Our target is a thiamine-binding protein from Fulvivirga: MENTINAAIQIIPKTTLKDYYPLIDAAIDVIKDSGLKYIVTPMETVIEGEYGKVLALLERAQRASIEAGAEELIVNIKLHIRNGSDITFEEKTAKHQQG

We start from this 94-residue minibinder: SSNIASKLLRIIRDSLEKMKSDFEVNLTTYYKRGGSTPVAFFVEFEGLTKENIPALELLIAGLEELLKDPDAPDMLRASIRAQIEYDRELIASL

In silico complex, binder last:
Amino acid sequence: MENTINAAIQIIPKTTLKDYYPLIDAAIDVIKDSGLKYIVTPMETVIEGEYGKVLALLERAQRASIEAGAEELIVNIKLHIRNGSDITFEEKTAKHQQG
Amino acid sequence: SSNIASKLLRIIRDSLEKMKSDFEVNLTTYYKRGGSTPVAFFVEFEGLTKENIPALELLIAGLEELLKDPDAPDMLRASIRAQIEYDRELIASL
């Protein structure tokens, strides 16, 4: 049994195509279909889930952008891992989410 | 080609699984011309302690073995060497 982690992924296509959003959207669509908790932000997509599932998802998301036609790709991934206990979006953000 | 990428990911994952504290990882990978094998990468750690040194040593050992693979591209070899240097400097700083 693996604990819950937080991850962020930023897909940066380097292409001559005028519209590169489909390359980024291909990765985001994989994340959306995964069943894991996620937040799409202007700079990156943040994911919360079981360690092994998150790593497998990150691999699939990167591959989707490559398969959509990315000529060159930079992928930035940040992981926050606390071995032996869960990390959640709420523990990081709850005190800042005030009405 | 995918063999190199799979070996690299396994080496990194095995190291992360041996880490024992609250930590963060920044992984950057660079893919070129539709290839599924990265031509460059870098793994940066935050929040490690002396307790994590065995996991960093495991990462270094795996990367040293990957350098022996004749299929590893030259640019990736340069990245592997830079990563090993970073890991050693990190260990020395802990």

The binder's first strand pairs, backbone to backbone, with the target stretch from Glu71 to Ile81, while its first helix lies against the target's helical surface around Tyr51 and Leu55. Every structure and outcome here is computed, and none has been measured.

We begin with tryptophan in place of Glu17, a helix residue resting on target Tyr51. The modelled complex is less tight than our incumbent, the starting design. Tryptophan keeps that contact and reaches target Met1, so the contacts alone don't explain the loss.

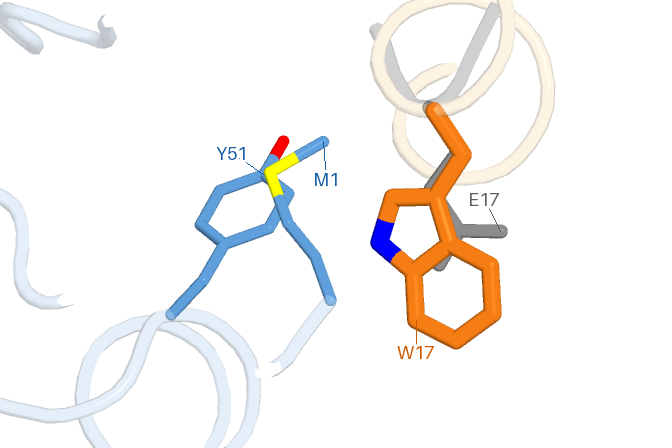
Tryptophan in place of Glu17 beside target Met1 and Tyr51, with the old side chain gray, the new orange and the target blue. Dashes in these pictures mark polar contacts in a single prediction; the text follows the consensus of the predictions, so the two can differ.

The next candidate has lysine in place of Asp22 and glycine in place of Tyr30, both on the strand. The aspartate hydrogen-bonds to target His80 and forms a salt bridge with Arg82; the tyrosine touches target Glu72 and Ile74. Together they seem very unfavorable to predicted binding. Lysine brings positive charge near Arg82, and glycine gives up the ring's contacts. Either could be responsible.

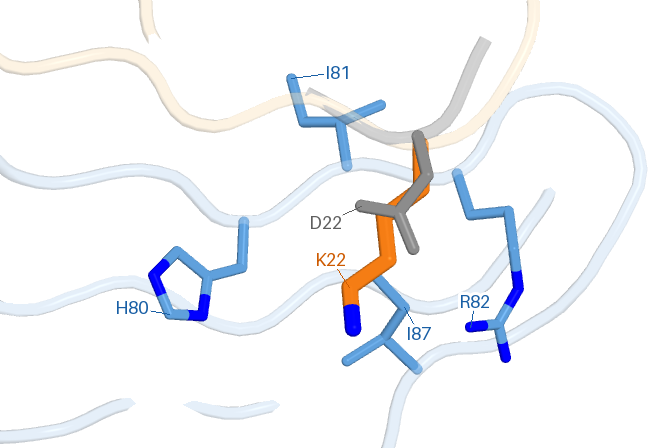
Lysine in place of Asp22, with target His80, Ile81, Arg82 and Ile87.

Now we put glycine in place of Leu27, which meets target Ile77 through both backbone and side chain. With this applied, binding is expected to be greatly reduced. The backbone hydrogen bond survives, but the packing goes and the pose shifts. The middle of the strand probably needs hydrophobic bulk.

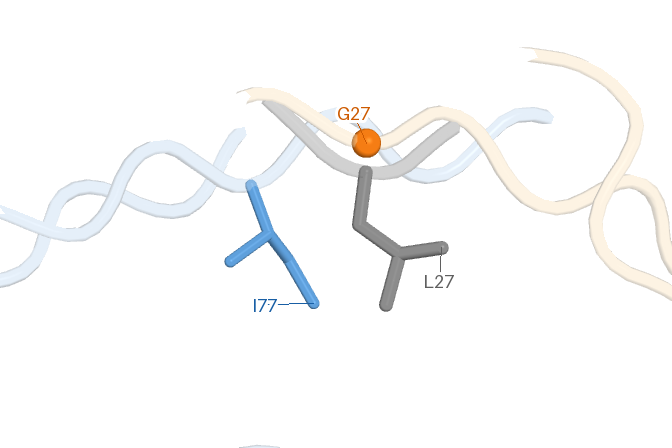
Glycine in place of Leu27, with target Ile77.

What about tyrosine in place of Leu27, against that same isoleucine? It ties with the incumbent on predicted affinity. Both contacts with target Ile77 remain, suggesting that a ring can supply the bulk too.

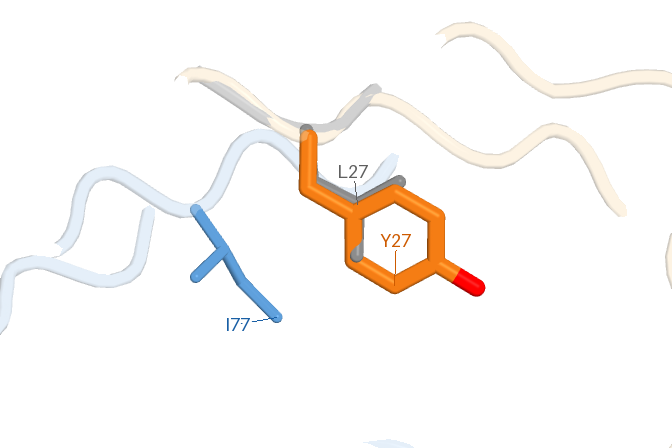
Tyrosine in place of Leu27, with target Ile77.

At the strand's end comes histidine in place of Lys32, which leans on target Glu72. On its own, it appears neutral for computed binding. Histidine keeps the contact, although binder Tyr30 loses its hold on that glutamate. A full positive charge seems unnecessary here.

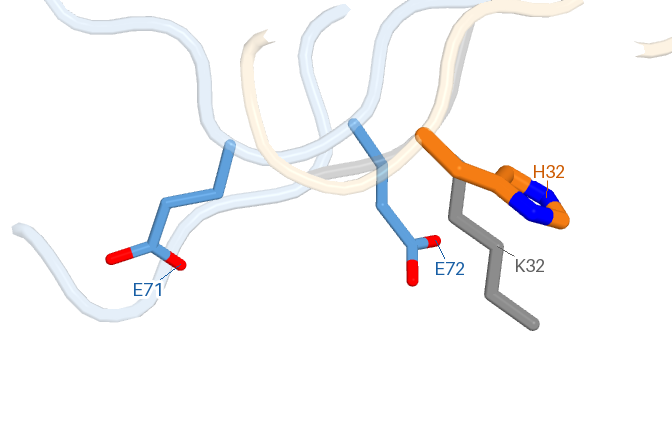
Histidine in place of Lys32, with target Glu71 and Glu72.

Consider glutamine in place of Thr28, a strand residue hydrogen-bonded to target Asn76. Predicted affinity is essentially unchanged. Glutamine keeps the bond and reaches target Ile74, so either polar side chain apparently serves.

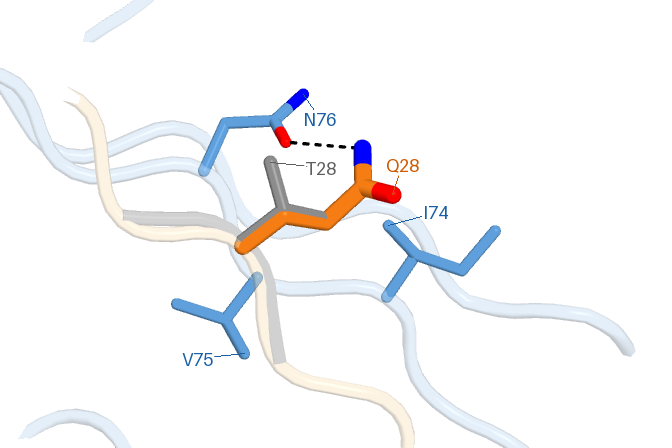
Glutamine in place of Thr28, with target Ile74, Val75 and Asn76.

Next is lysine in place of Val25, whose backbone pairs with target Leu79. This complex is predicted to be far less tight than the incumbent's. No reliable pose emerges, so we can only infer that a long, charged side chain fits this hydrophobic stretch badly.

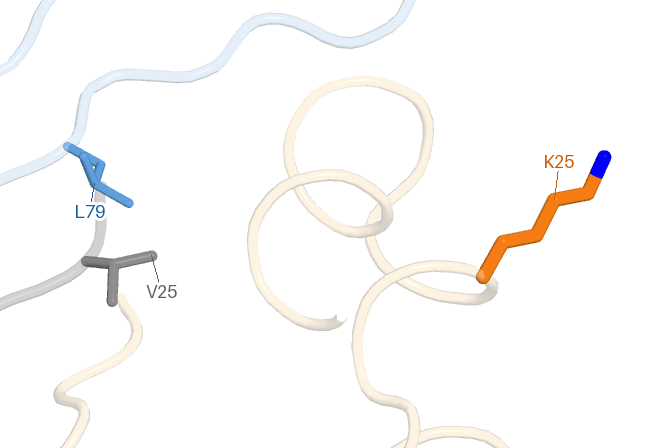
Lysine in place of Val25, laid onto the earlier design's pose beside target Leu79.

We turn to arginine in place of Met19 with tyrosine in place of Lys32. The methionine, in a loop, makes a backbone hydrogen bond to target Asn83, and the lysine touches target Glu72. The combination seems unfavorable to modelled binding. Both contacts persist and the binder's helix gains others, leaving the decline unexplained.

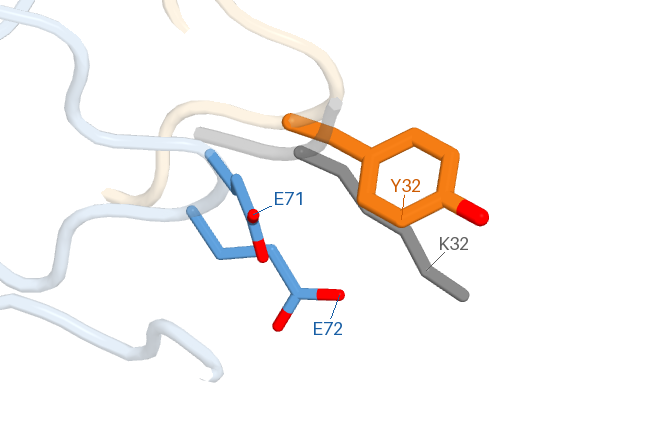
Tyrosine in place of Lys32, with target Glu71 and Glu72.

Now take isoleucine in place of Phe23, which pairs with the backbone of target Ile81 and rests against it. Here binding is predicted to be enhanced, and this becomes the incumbent. Isoleucine keeps the backbone bond but loses the packing, while binder Thr29 gains a hydrogen bond to target Gln62. Beta-branched side chains suit strands, which may help in this setting, but the local contacts don't explain the gain.

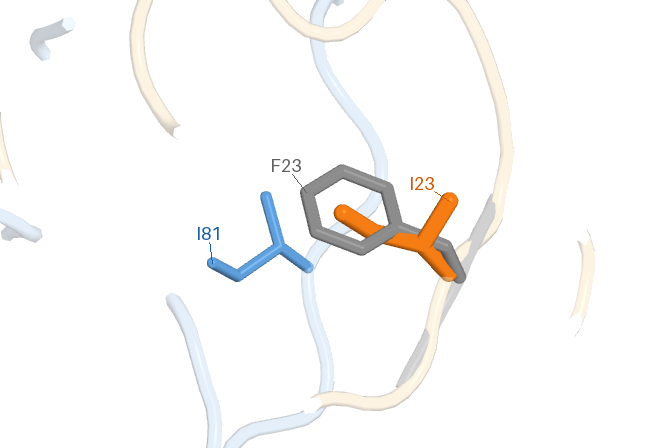
Isoleucine in place of Phe23, with target Ile81.

Onto that design go lysine in place of Ser21 and valine in place of Thr29. The loop serine only grazes target residues 81 to 83; the threonine bonds to target Gln62 and the backbone of Val75. This candidate loses heavily on predicted affinity. Lysine remains at the margin, and valine keeps only the backbone bond. Losing the hydroxyl may be costly, as may adding positive charge near target Arg82.

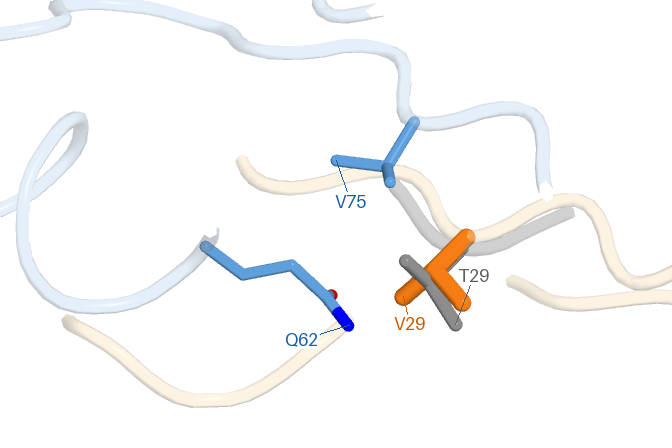
Valine in place of Thr29, with target Gln62 and Val75.

Another pair is glycine in place of Ser21, at that same margin, and tryptophan in place of Tyr31. The tyrosine hydrogen-bonds to target Gln62 and nestles against Ile66, Leu73 and Val75. Together the mutations appear to favor computed binding, and both enter the incumbent. Tryptophan keeps the hydrogen bonds and trades packing against Val75 for Gln62. Glycine adds no contact but might ease the loop's turn. This comparison cannot divide the credit.

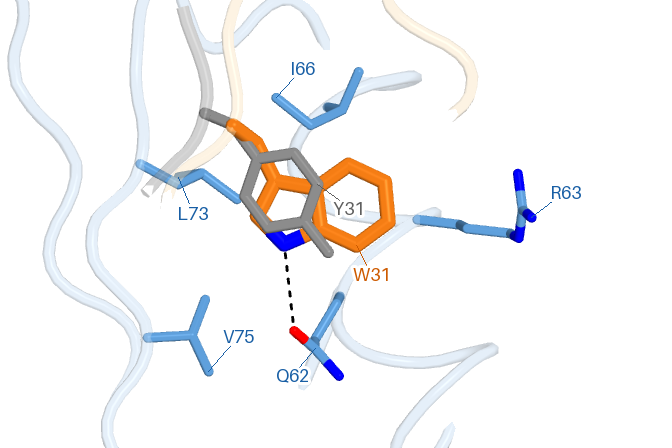
Tryptophan in place of Tyr31, with target Gln62, Arg63, Ile66, Leu73 and Val75.

Consider phenylalanine back in place of Ile23, the backbone partner of target Ile81. Predicted affinity is about level, so isoleucine stays. The ring regains contact with Ile81 while binder Leu16 loses it, perhaps an even trade. Isoleucine's earlier advantage seems to depend on context.

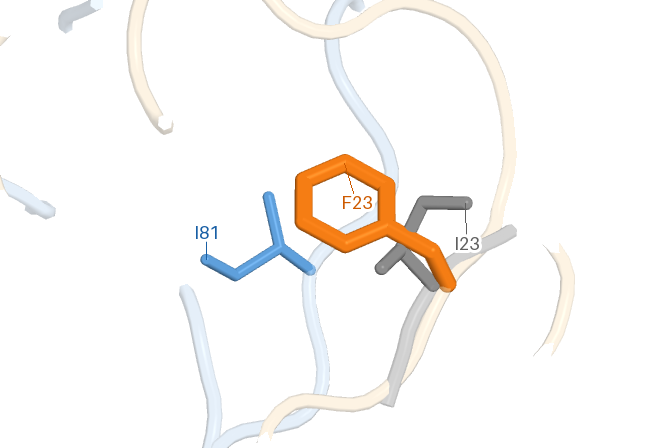
Phenylalanine in place of Ile23, with target Ile81.

We then combine phenylalanine in place of Ile23 with alanine in place of Lys32, the neighbor of target Glu72. The modelled complex is about as tight as the incumbent's. Phenylalanine again meets target Ile81, alanine lets go of Glu72, and binder Glu24 gains a salt bridge to target Lys78. The binder's lysine looks dispensable, though the new bridge could be compensating.

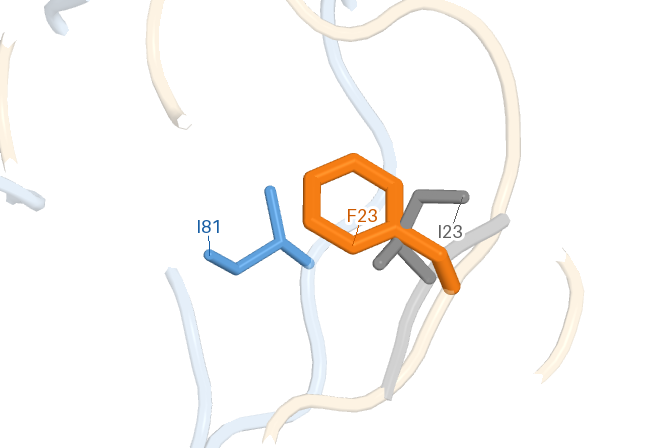
Phenylalanine in place of Ile23 in the double mutant, with target Ile81.

Next come lysine in place of Leu16 and glutamate in place of Tyr30. The leucine reaches from the helix to target Tyr51 and Ile81, and the tyrosine lies on target Ile74. The pair seems strongly unfavorable to predicted binding. Lysine keeps Ile81 but loses Tyr51, to which binder Arg13 also loses its backbone bond; glutamate still touches Ile74. Both mutations set charges against hydrophobic surface, a plausible cost.

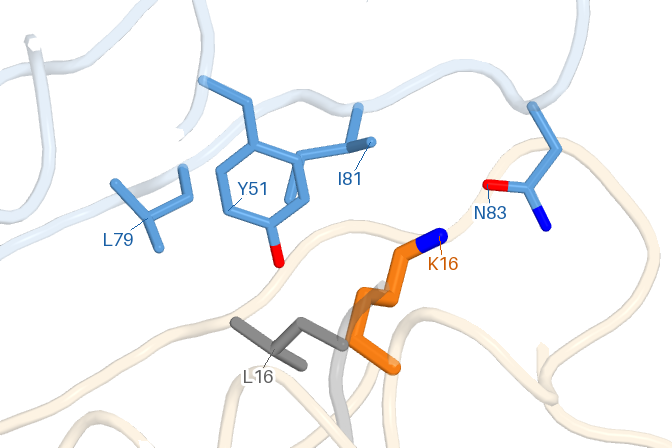
Lysine in place of Leu16, with target Tyr51, Leu79, Ile81 and Asn83.

Now we put tyrosine back in place of Trp31, which contacts target Gln62, Ile66 and Leu73. Binding is expected to be maintained, and tryptophan stays. Tyrosine regains target Val75 and bonds to Gln62, while binder Thr29 loses its own bond there. Either ring apparently serves, which hints that the binder's Gly21 contributed to the earlier gain.

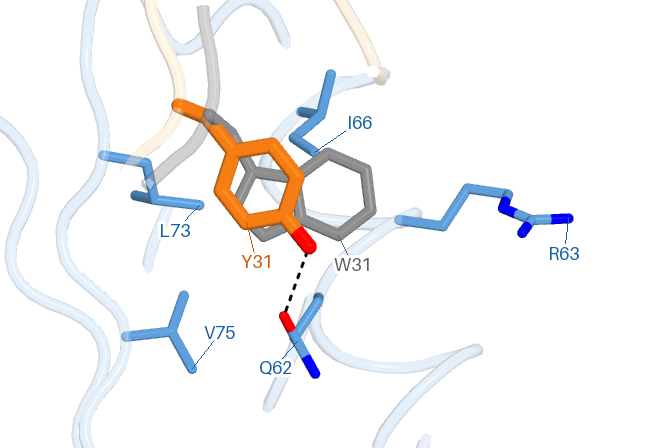
Tyrosine in place of Trp31, with target Gln62, Arg63, Ile66, Leu73 and Val75.

On the helix we have leucine in place of Ala5, which scarcely reaches target Glu59 and Arg63. It ties on computed affinity and is not kept. Leucine lies against both, but these charged neighbors may offer little hydrophobic reward.

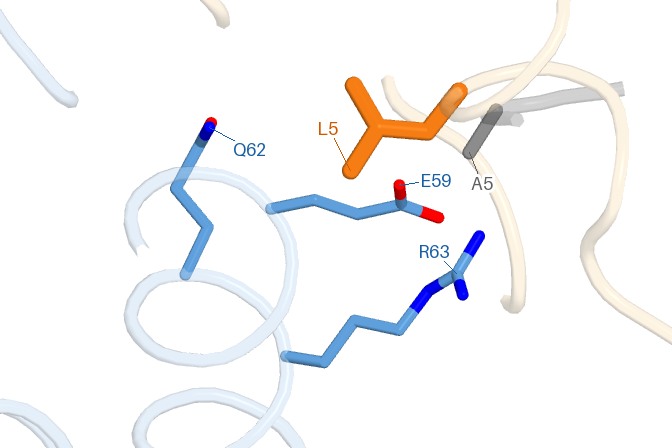
Leucine in place of Ala5, with target Glu59, Gln62 and Arg63.

Take tryptophan in place of Arg13 with leucine in place of Asp22. The helix arginine rests on target Tyr51 and makes a backbone hydrogen bond with it; the aspartate holds target His80 and Arg82. Together they appear to disfavor modelled binding strongly. Tryptophan touches target Met1 and Tyr51 without that bond, leucine forfeits the aspartate's hydrogen bond and salt bridge, and binder Leu9, Leu16 and Leu27 lose contacts. The lost polar pairing and the disturbed packing could both contribute.

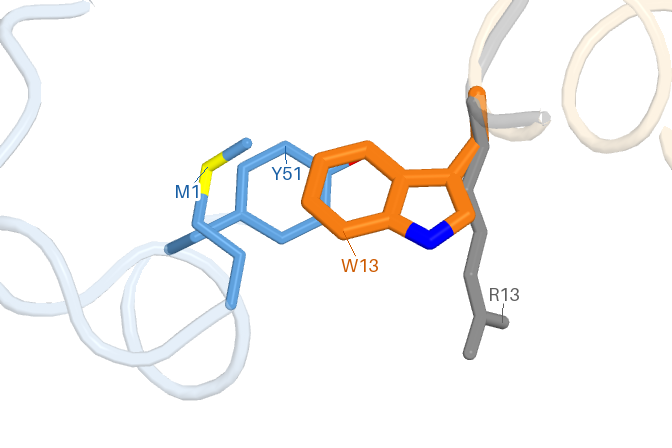
Tryptophan in place of Arg13 beside target Met1 and Tyr51, with the old binder laid onto the new pose.

The best design overall carries Gly21, Ile23 and Trp31, and is predicted to bind far better than the start: SSNIASKLLRIIRDSLEKMKGDIEVNLTTYWKRGGSTPVAFFVEFEGLTKENIPALELLIAGLEELLKDPDAPDMLRASIRAQIEYDRELIASL

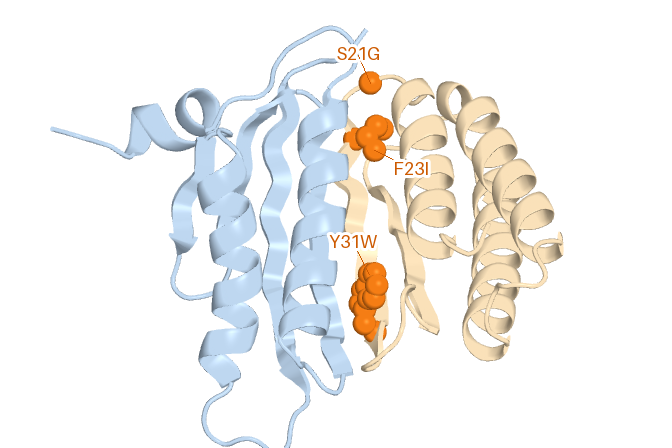
The final complex, with the target pale blue, the binder pale orange and side chains that differ from the start as orange spheres.

So what does this target want? The predictions favor a binder strand paired along target residues 71 to 81, with hydrophobic side chains: isoleucine or phenylalanine at binder position 23, valine at 25, leucine or tyrosine at 27, and an aromatic ring able to hydrogen-bond at 31. They also favor the binder's Asp22 opposite target Arg82, along with binder Arg13, Leu16, Gly21, Thr29 and Tyr30, though that evidence comes from paired mutations. Binder positions 5, 28 and 32 allow some variety.

The clearest things to avoid, by these predictions, are glycine at 27 and lysine at 25. Other charges against hydrophobic surface, and positive charge near target Arg82, are also suspect, and extra bulk on the helix adds contacts without improving predicted binding.